# Substitutions in a minibinder against a Micromonas LYR protein

The target is a Complex 1 LYR protein domain-containing protein from Micromonas.

Target sequence: MGTPRLSGLARQALSLHRALLRAARRKSPEARAGIEAAIRAEFERHRHLDPRDLQAVEHRIRAGRKKLALIDDPNVVAASGMSR

Starting binder sequence: PLNSAFYRFILALLGLPPNPTPEELRAVLKKFDPDELEAFAEAAKGTPQFEVVKAYMEENGYNTSFLDEEEAQ

Predicted structure:
């Protein structure tokens, strides 16, 4: 029995992870270190998620895409306070 | 390093054991598009499976030079 939904989510997670690391490398060395630490902390949080919990995985991917958009913003240094 | 927890998470999502055989890996790799395959190869650096992933990419005409940058000293 296949798990096409899991495979699709794995693909999304891979693409997002690569994009996050590449975005961090485009920043100055000082900003990159902080961003990479934040990326690492996000994945450490993922260590406790059940990969088969598709809703939780999808939520983390969506949150990661929001972080990617913040990293690409030239004003990324102080964007942590945005909530709705 | 940064990729090890992520790599194991991705293996679990793919339904693979922590140390998949080359055959198990190749069966999954053929389902990836180019961007996904490159991302997986970067995540697999430093693992026993890395050589299998790199060989698969070279067999299918991918440019793998981005994987060798850290070894070019």
């Amino acid at each position: 029995m296949g798990t096409p939904r899991l495979s699709g989510l794995a693909r999304q997670a891979l693409s997002l992870h690569r994009a996050l690391l590449r975005a961090a490398r485009r920043k100055s060395p000082e900003a990159r270190a902080g961003i990479e630490a934040a990326i690492r902390a996000e994945f450490e949080r993922h260590r406790h998620l059940d990969p088969r919990d598709l809703q939780a995985v999808e939520h983390r991917i969506r949150a990661g895409r929001k972080k990617l958009a913040l990293i690409d913003d030239p004003n990324v240094v102080a964007a942590s306070g945005m909530s709705r | 390093p940064l990729n090890s927890a992520f790599y194991r998470f991705i293996l679990a999502l793919l339904g693979l054991p922590p140390n998949p055989t080359p055959e198990e890996l190749r069966a999954v790799l053929k389902k990836f598009d180019p961007d996904e395959l490159e991302a997986f190869a970067e995540a697999a650096k430093g693992t026993p499976q890395f050589e299998v992933v790199k060989a698969y990419m070279e067999e299918n005409g991918y440019n793998t030079s981005f994987l060798d940058e850290e070894e070019a000293q």

Every structure and outcome described here is computed, and none comes from an experiment.

## Asp35Glu

Would you keep the binder's Asp35Glu variant or drop it?

Result: Either way; predicted binding hardly shifts. In helix 3, Asp35 only grazes target Arg18, while Glu35 makes a hydrogen bond to it involving the backbone. That brings no clear benefit, so the starting design remains the parent, the best design so far and the basis for further substitutions.

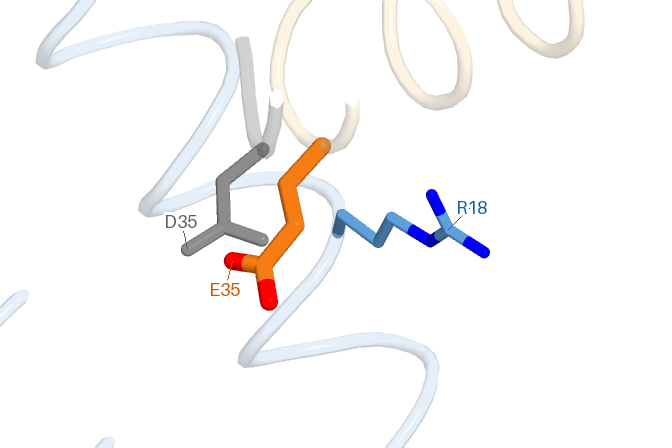
Asp35Glu beside target Arg18, with the old side chain in gray, the new one in orange and target residues in blue. Here and below, any dashes link polar atoms that lie close in one sampled model; the discussion ignores those that don't recur across predictions.

## Val52Thr

Where does Val52Thr belong: stronger binder, weaker binder, or no change?

Result: No real change is predicted. This helix 4 position has no lasting contact with the target as either valine or its similarly shaped polar counterpart, threonine. The parent keeps valine.

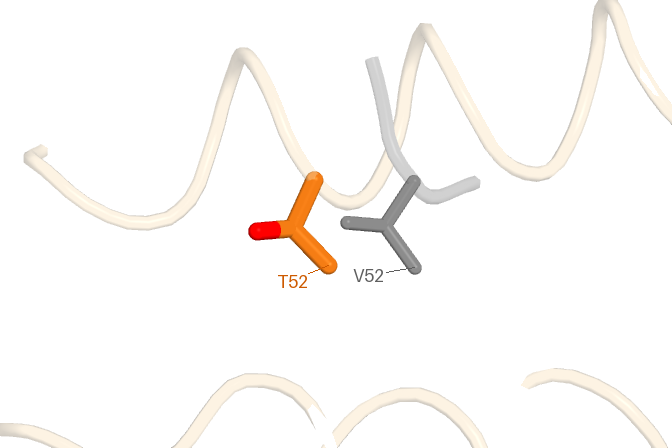
Val52Thr, with no target residue near enough to draw.

## Ser4Pro

Is Ser4Pro likely to strengthen binding?

Result: Yes, the predicted gain is large, and this design becomes the parent. Neither residue holds a steady contact with the target, but other binder residues gain some: Asn3 with target Phe43, Ala5 with target Glu44, and Ile10 with target Ala10. Proline restricts the backbone and suits the first turn of a helix, so it may help by steadying the start of helix 1.

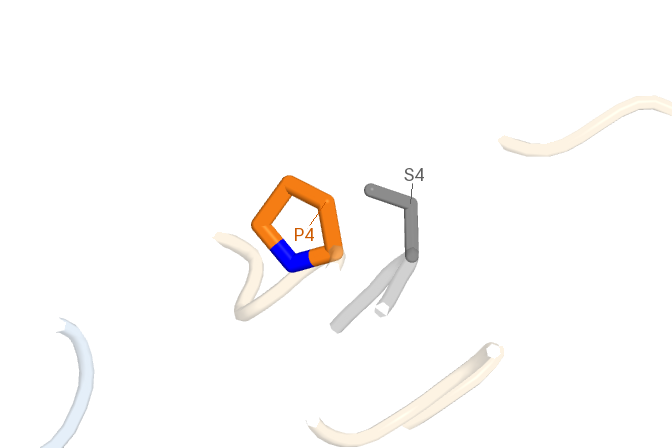
Ser4Pro, with no target residue within drawing range.

## Ala39Asn

What does Ala39Asn do to target engagement?

Result: Engagement is predicted to weaken, so alanine stays. Both residues lie against target Leu14 and Arg18 from helix 3, and asparagine adds a hydrogen bond to Arg18. Meanwhile helix 1 shifts its contacts toward target His46 and Arg47, giving up some with target Phe43, Glu44 and Ala10. A larger, polar side chain may disturb the fit by more than its hydrogen bond repays.

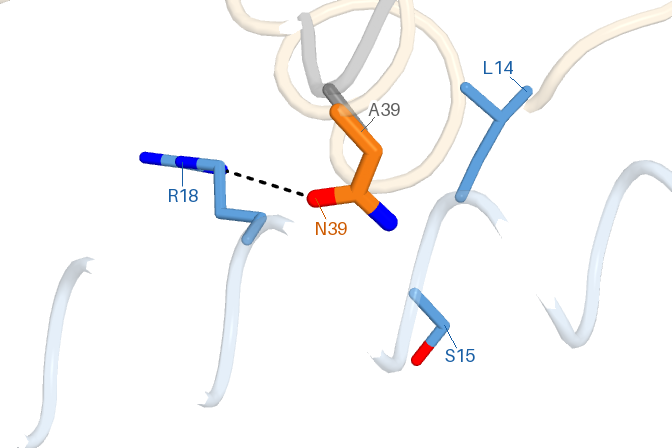
Ala39Asn with target Leu14, Ser15 and Arg18.

## Glu42Asp

How does Glu42Asp affect the thermodynamic favourability of binding?

Result: It is predicted to go down, and the parent stands. Glu42 in helix 3 forms a salt bridge with target Arg18, whereas Asp42 loses it and merely brushes target Leu21. The charge is the same, so the loss of one methylene's reach is a plausible cause.

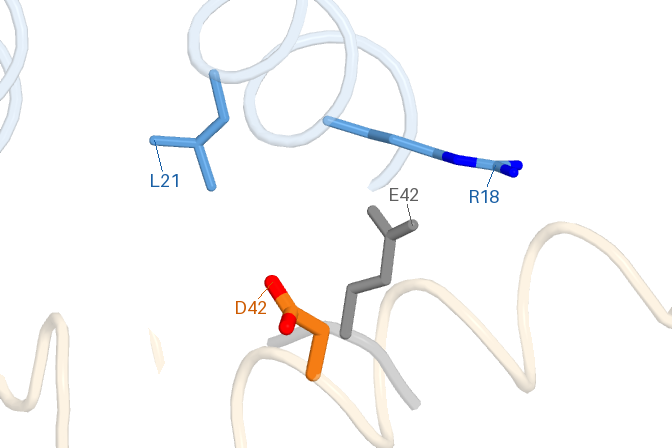
Glu42Asp near target Arg18 and Leu21.

## Phe9Leu

Quick check on Phe9Leu: gain, loss, or wash?

Result: A large predicted gain, making this design the new parent. In helix 1, Phe9 touches target Leu49 and Val57, while leucine keeps only Val57. Nearby, binder Phe6 gains target Leu16, Ile10 gains target His17, and Leu13 gains target Val57, although contacts with target Phe43, Leu14 and Ala10 drop away. The smaller hydrophobic side chain may let the whole helix settle better.

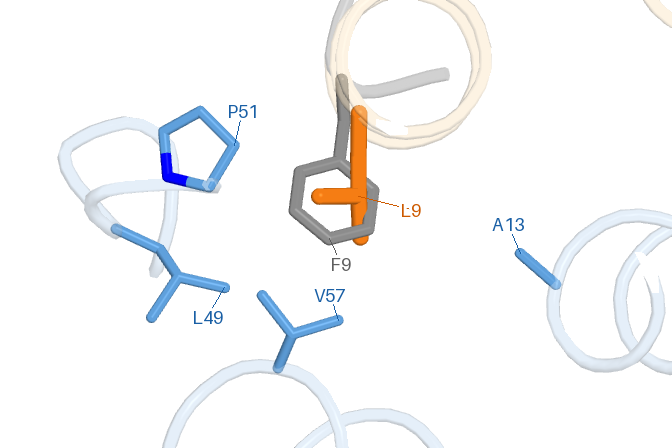
Phe9Leu among target Ala13, Leu49, Pro51 and Val57.

## Phe32Tyr

Would you keep Phe32Tyr or drop it?

Result: Drop it; predicted binding suffers. Phe32, in the loop before helix 3, rests against target Leu6 and Leu14. Tyrosine leaves both to touch and hydrogen-bond with target Ser7. Its hydroxyl seems to draw the ring away from a hydrophobic patch that serves it better.

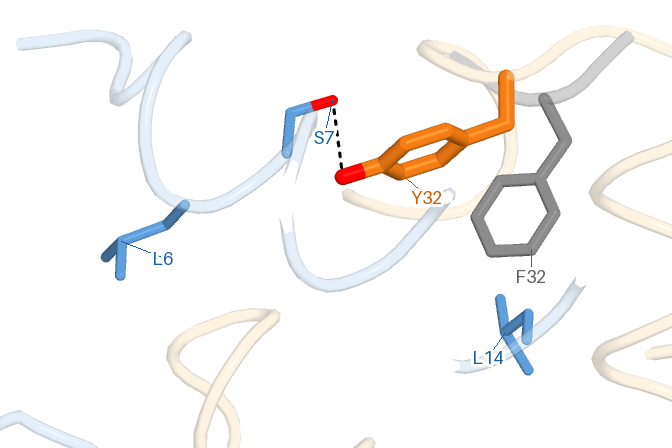
Phe32Tyr with target Leu6, Ser7 and Leu14.

## Gln49Glu

Which bin fits Gln49Glu: stronger binder, weaker binder, or no change?

Result: Essentially no predicted change. Neither side chain engages the target from helix 4, so the new charge has no steady partner there. Binder Leu2 picks up target Leu21 and Asn3 picks up target Phe43, to no evident advantage. Glutamine stays.

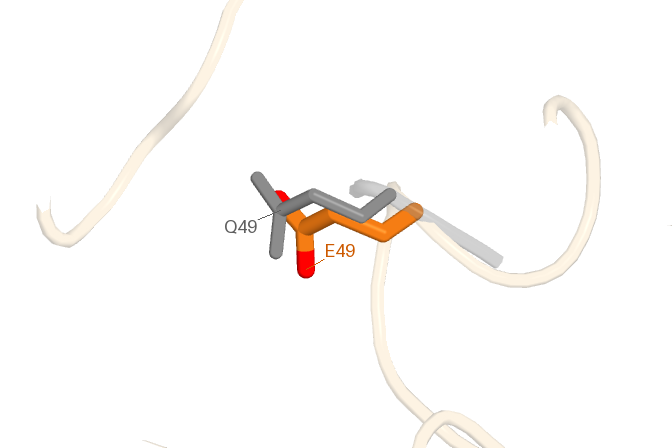
Gln49Glu, with no target residue close enough to show.

## Ala43Val

Should we expect Ala43Val to strengthen binding?

Result: No, it is predicted to weaken it greatly, and is discarded. Ala43 in helix 3 meets target His17, and valine touches target Leu14 as well. However, binder Leu2, Ala5 and Phe6 lose target Glu36, Phe43 and Leu16, respectively. Valine branches close to the backbone and favours helices less than alanine does, so crowding or helix strain could be responsible.

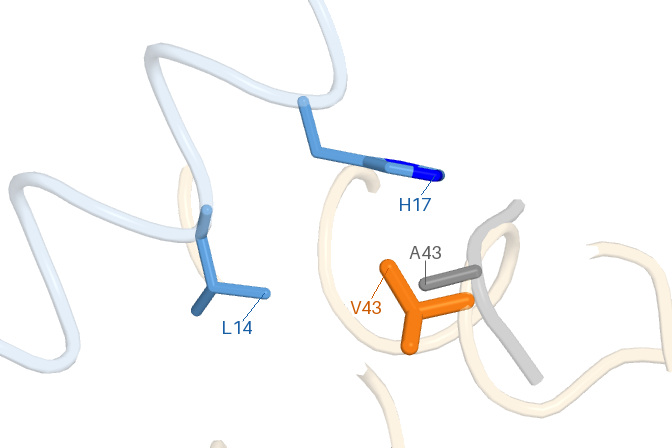
Ala43Val beside target Leu14 and His17.

## Glu42Phe

What consequence would you predict for target engagement from Glu42Phe?

Result: Weaker engagement is predicted, so glutamate stays. In the current parent, Glu42 lies against target Leu21. A ring might seem a natural partner for leucine, yet phenylalanine finds no stable contact. Taken with Glu42Asp, this suggests that the position benefits from glutamate's combination of length, flexibility and charge.

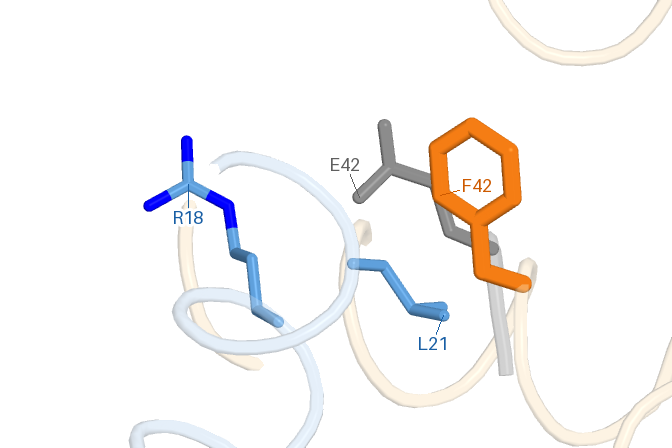
Glu42Phe near target Arg18 and Leu21.

## Glu36Asn

Does Glu36Asn make binding more or less thermodynamically favourable?

Result: Predicted favourability falls sharply, and the parent is unchanged. Both residues touch target Arg11 from helix 3, so contact alone does not explain the difference. Asparagine is shorter and neutral, and losing a negative charge beside arginine is a plausible cost, though this design cannot separate charge from length.

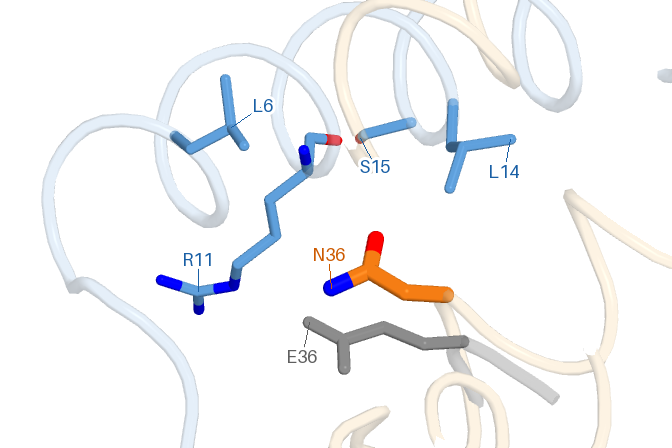
Glu36Asn with target Leu6, Arg11, Leu14 and Ser15.

## Phe6Ile

Is Phe6Ile a gain, a loss, or a wash?

Result: A large predicted loss, so phenylalanine stays. From helix 1, Phe6 fits among target Ala13, Leu16, His17 and Phe43. Isoleucine retains only His17 and Phe43. Both side chains are hydrophobic, which suggests that the ring's size and flat shape are needed to fill this space.

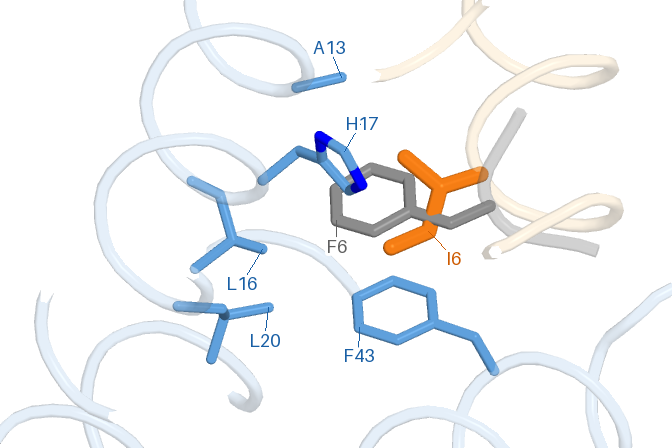
Phe6Ile among target Ala13, Leu16, His17, Leu20 and Phe43.

## Asn3Ser

Is the Asn3Ser variant one to keep or one to drop?

Result: Either would do; predicted binding is about the same. In the opening loop, Asn3 skims target His17, Ile39, Arg40 and Phe43. Serine leans on target Arg40 and hydrogen-bonds to target Glu44, but binder Ala5 loses target Phe43 and Phe6 loses target Ala13. These and other local shifts may cancel out, and the parent keeps asparagine.

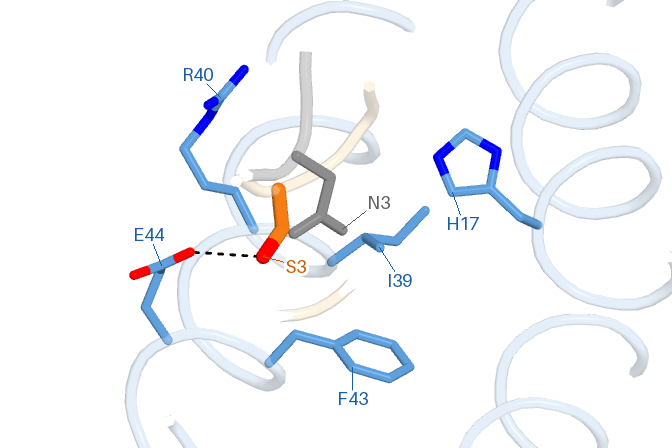
Asn3Ser with target His17, Ile39, Arg40, Phe43 and Glu44.

## Lys45Val

How would you sort Lys45Val: stronger binder, weaker binder, or no change?

Result: No appreciable change is predicted, and lysine stays. Position 45, in the loop after helix 3, has no persistent target contact with either residue. Contacts around helix 1 reshuffle much as they do with Phe32Tyr and Glu36Asn, a warning that such distant shifts need not explain an outcome.

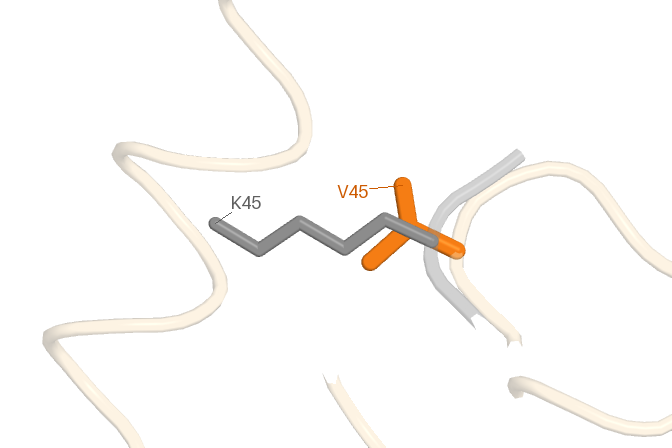
Lys45Val, with no target residue near enough to appear.

## Glu36Asp

Is stronger binding likely with Glu36Asp?

Result: No, it is predicted to be about neutral, so the parent keeps glutamate. Where Glu36 rests against target Arg11, aspartate forms a salt bridge with it and touches target Leu6. Binder Asp33 also pairs with that arginine. Aspartate and asparagine are nearly the same size, yet only the acid is tolerated, pointing to charge as the important feature here.

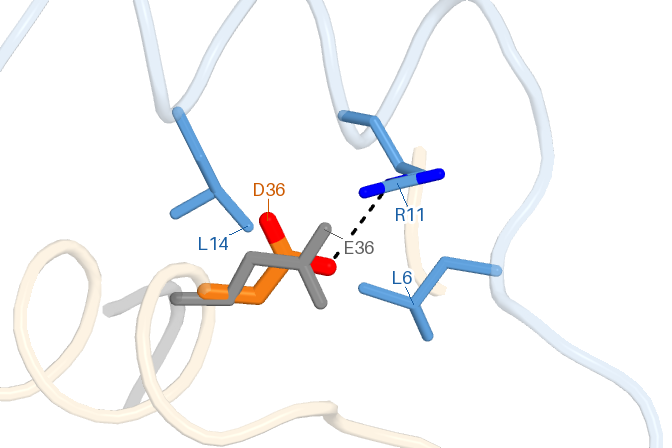
Glu36Asp beside target Leu6, Arg11 and Leu14.

## Ala12Ile

How would you expect target engagement to respond to Ala12Ile?

Result: Much weaker engagement is predicted, and alanine stays. Both residues touch target Pro51 from helix 1, and in the variant binder Asp35 loses its backbone hydrogen bond with target Arg18. That bond also disappears with the neutral Glu36Asp, so the contacts leave this result unexplained. Isoleucine may simply be too bulky beside the rigid proline.

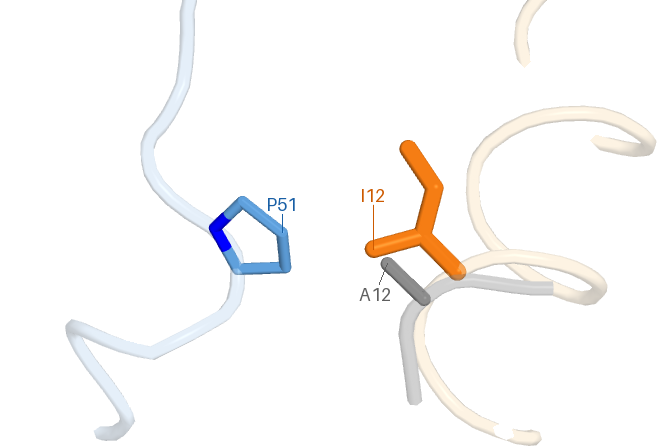
Ala12Ile next to target Pro51.

## Ala5Ser

What happens to the thermodynamic favourability of binding with Ala5Ser?

Result: It is predicted to stay about level. Ala5 in helix 1 sits against target Phe43 and Arg47. Serine keeps Phe43 and trades Arg47 for a hydrogen bond to target Glu44. A small polar residue apparently fits about as well as a small nonpolar one, and the parent retains alanine.

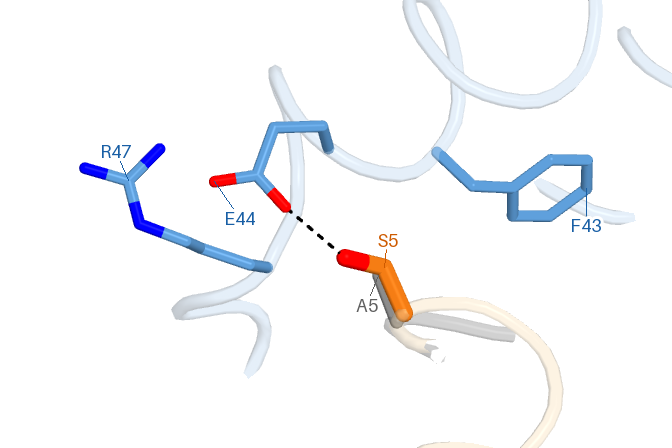
Ala5Ser with target Phe43, Glu44 and Arg47.

## Ala5Met

Quick check on Ala5Met: gain, loss, or wash?

Result: A large predicted loss, leaving the parent in place. Methionine keeps target Phe43 but loses target Arg47, while binder Phe6 loses target Ala13 and Ile10 loses target His17. Serine gives up Arg47 without penalty, so size is the likelier problem: a long side chain may push helix 1 out of position.

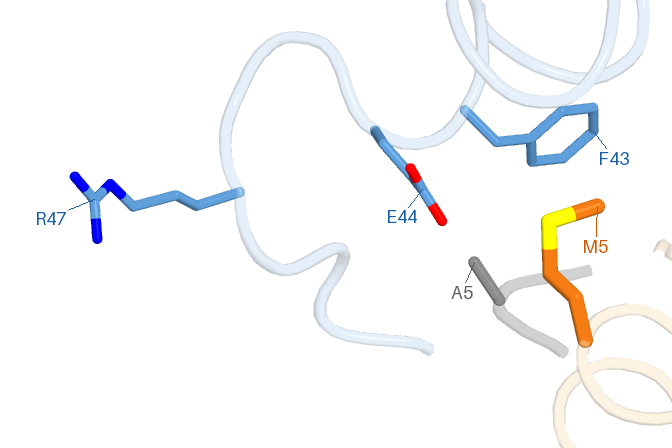
Ala5Met with target Phe43, Glu44 and Arg47.

## The resulting design

The best design overall carries Ser4Pro and Phe9Leu. It is predicted to bind far better than the starting design, and its interface is modelled with confidence.

Final binder sequence: PLNPAFYRLILALLGLPPNPTPEELRAVLKKFDPDELEAFAEAAKGTPQFEVVKAYMEENGYNTSFLDEEEAQ

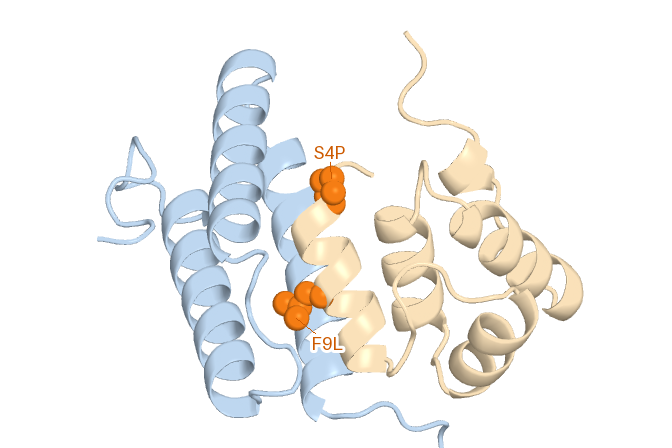
The whole final complex, with the target in pale blue, the binder in pale orange and the side chains that differ from the start as orange spheres.

## What this target wants from a binder

The predictions favour a closely fitted, hydrophobic helix 1. It does best with an aromatic ring at binder position 6, among target Ala13, Leu16, His17 and Phe43, and with leucine rather than phenylalanine at position 9, against target Val57. Binder Ile10 and Leu13 extend this surface, though neither is varied here. Proline at position 4 appears to support it without a steady contact of its own.

Beyond that helix, the predictions favour phenylalanine at binder position 32, against target Leu6 and Leu14, an acid at 36 beside target Arg11, and glutamate at 42 near target Arg18 and Leu21. Binder Asp35 and Glu71 add modelled salt bridges to target Arg18 and Arg25. Small side chains suit the binder's close approaches: alanine or serine at 5, and alanine at 12, 39 and 43.

The predictions argue against enlarging those small residues, neutralising position 36, or trading hydrophobic contact for a hydrogen bond at 32. The substitutions tried at binder positions 3, 35, 45, 49 and 52 make little predicted difference, and an extra hydrogen bond alone is no assurance of a better design.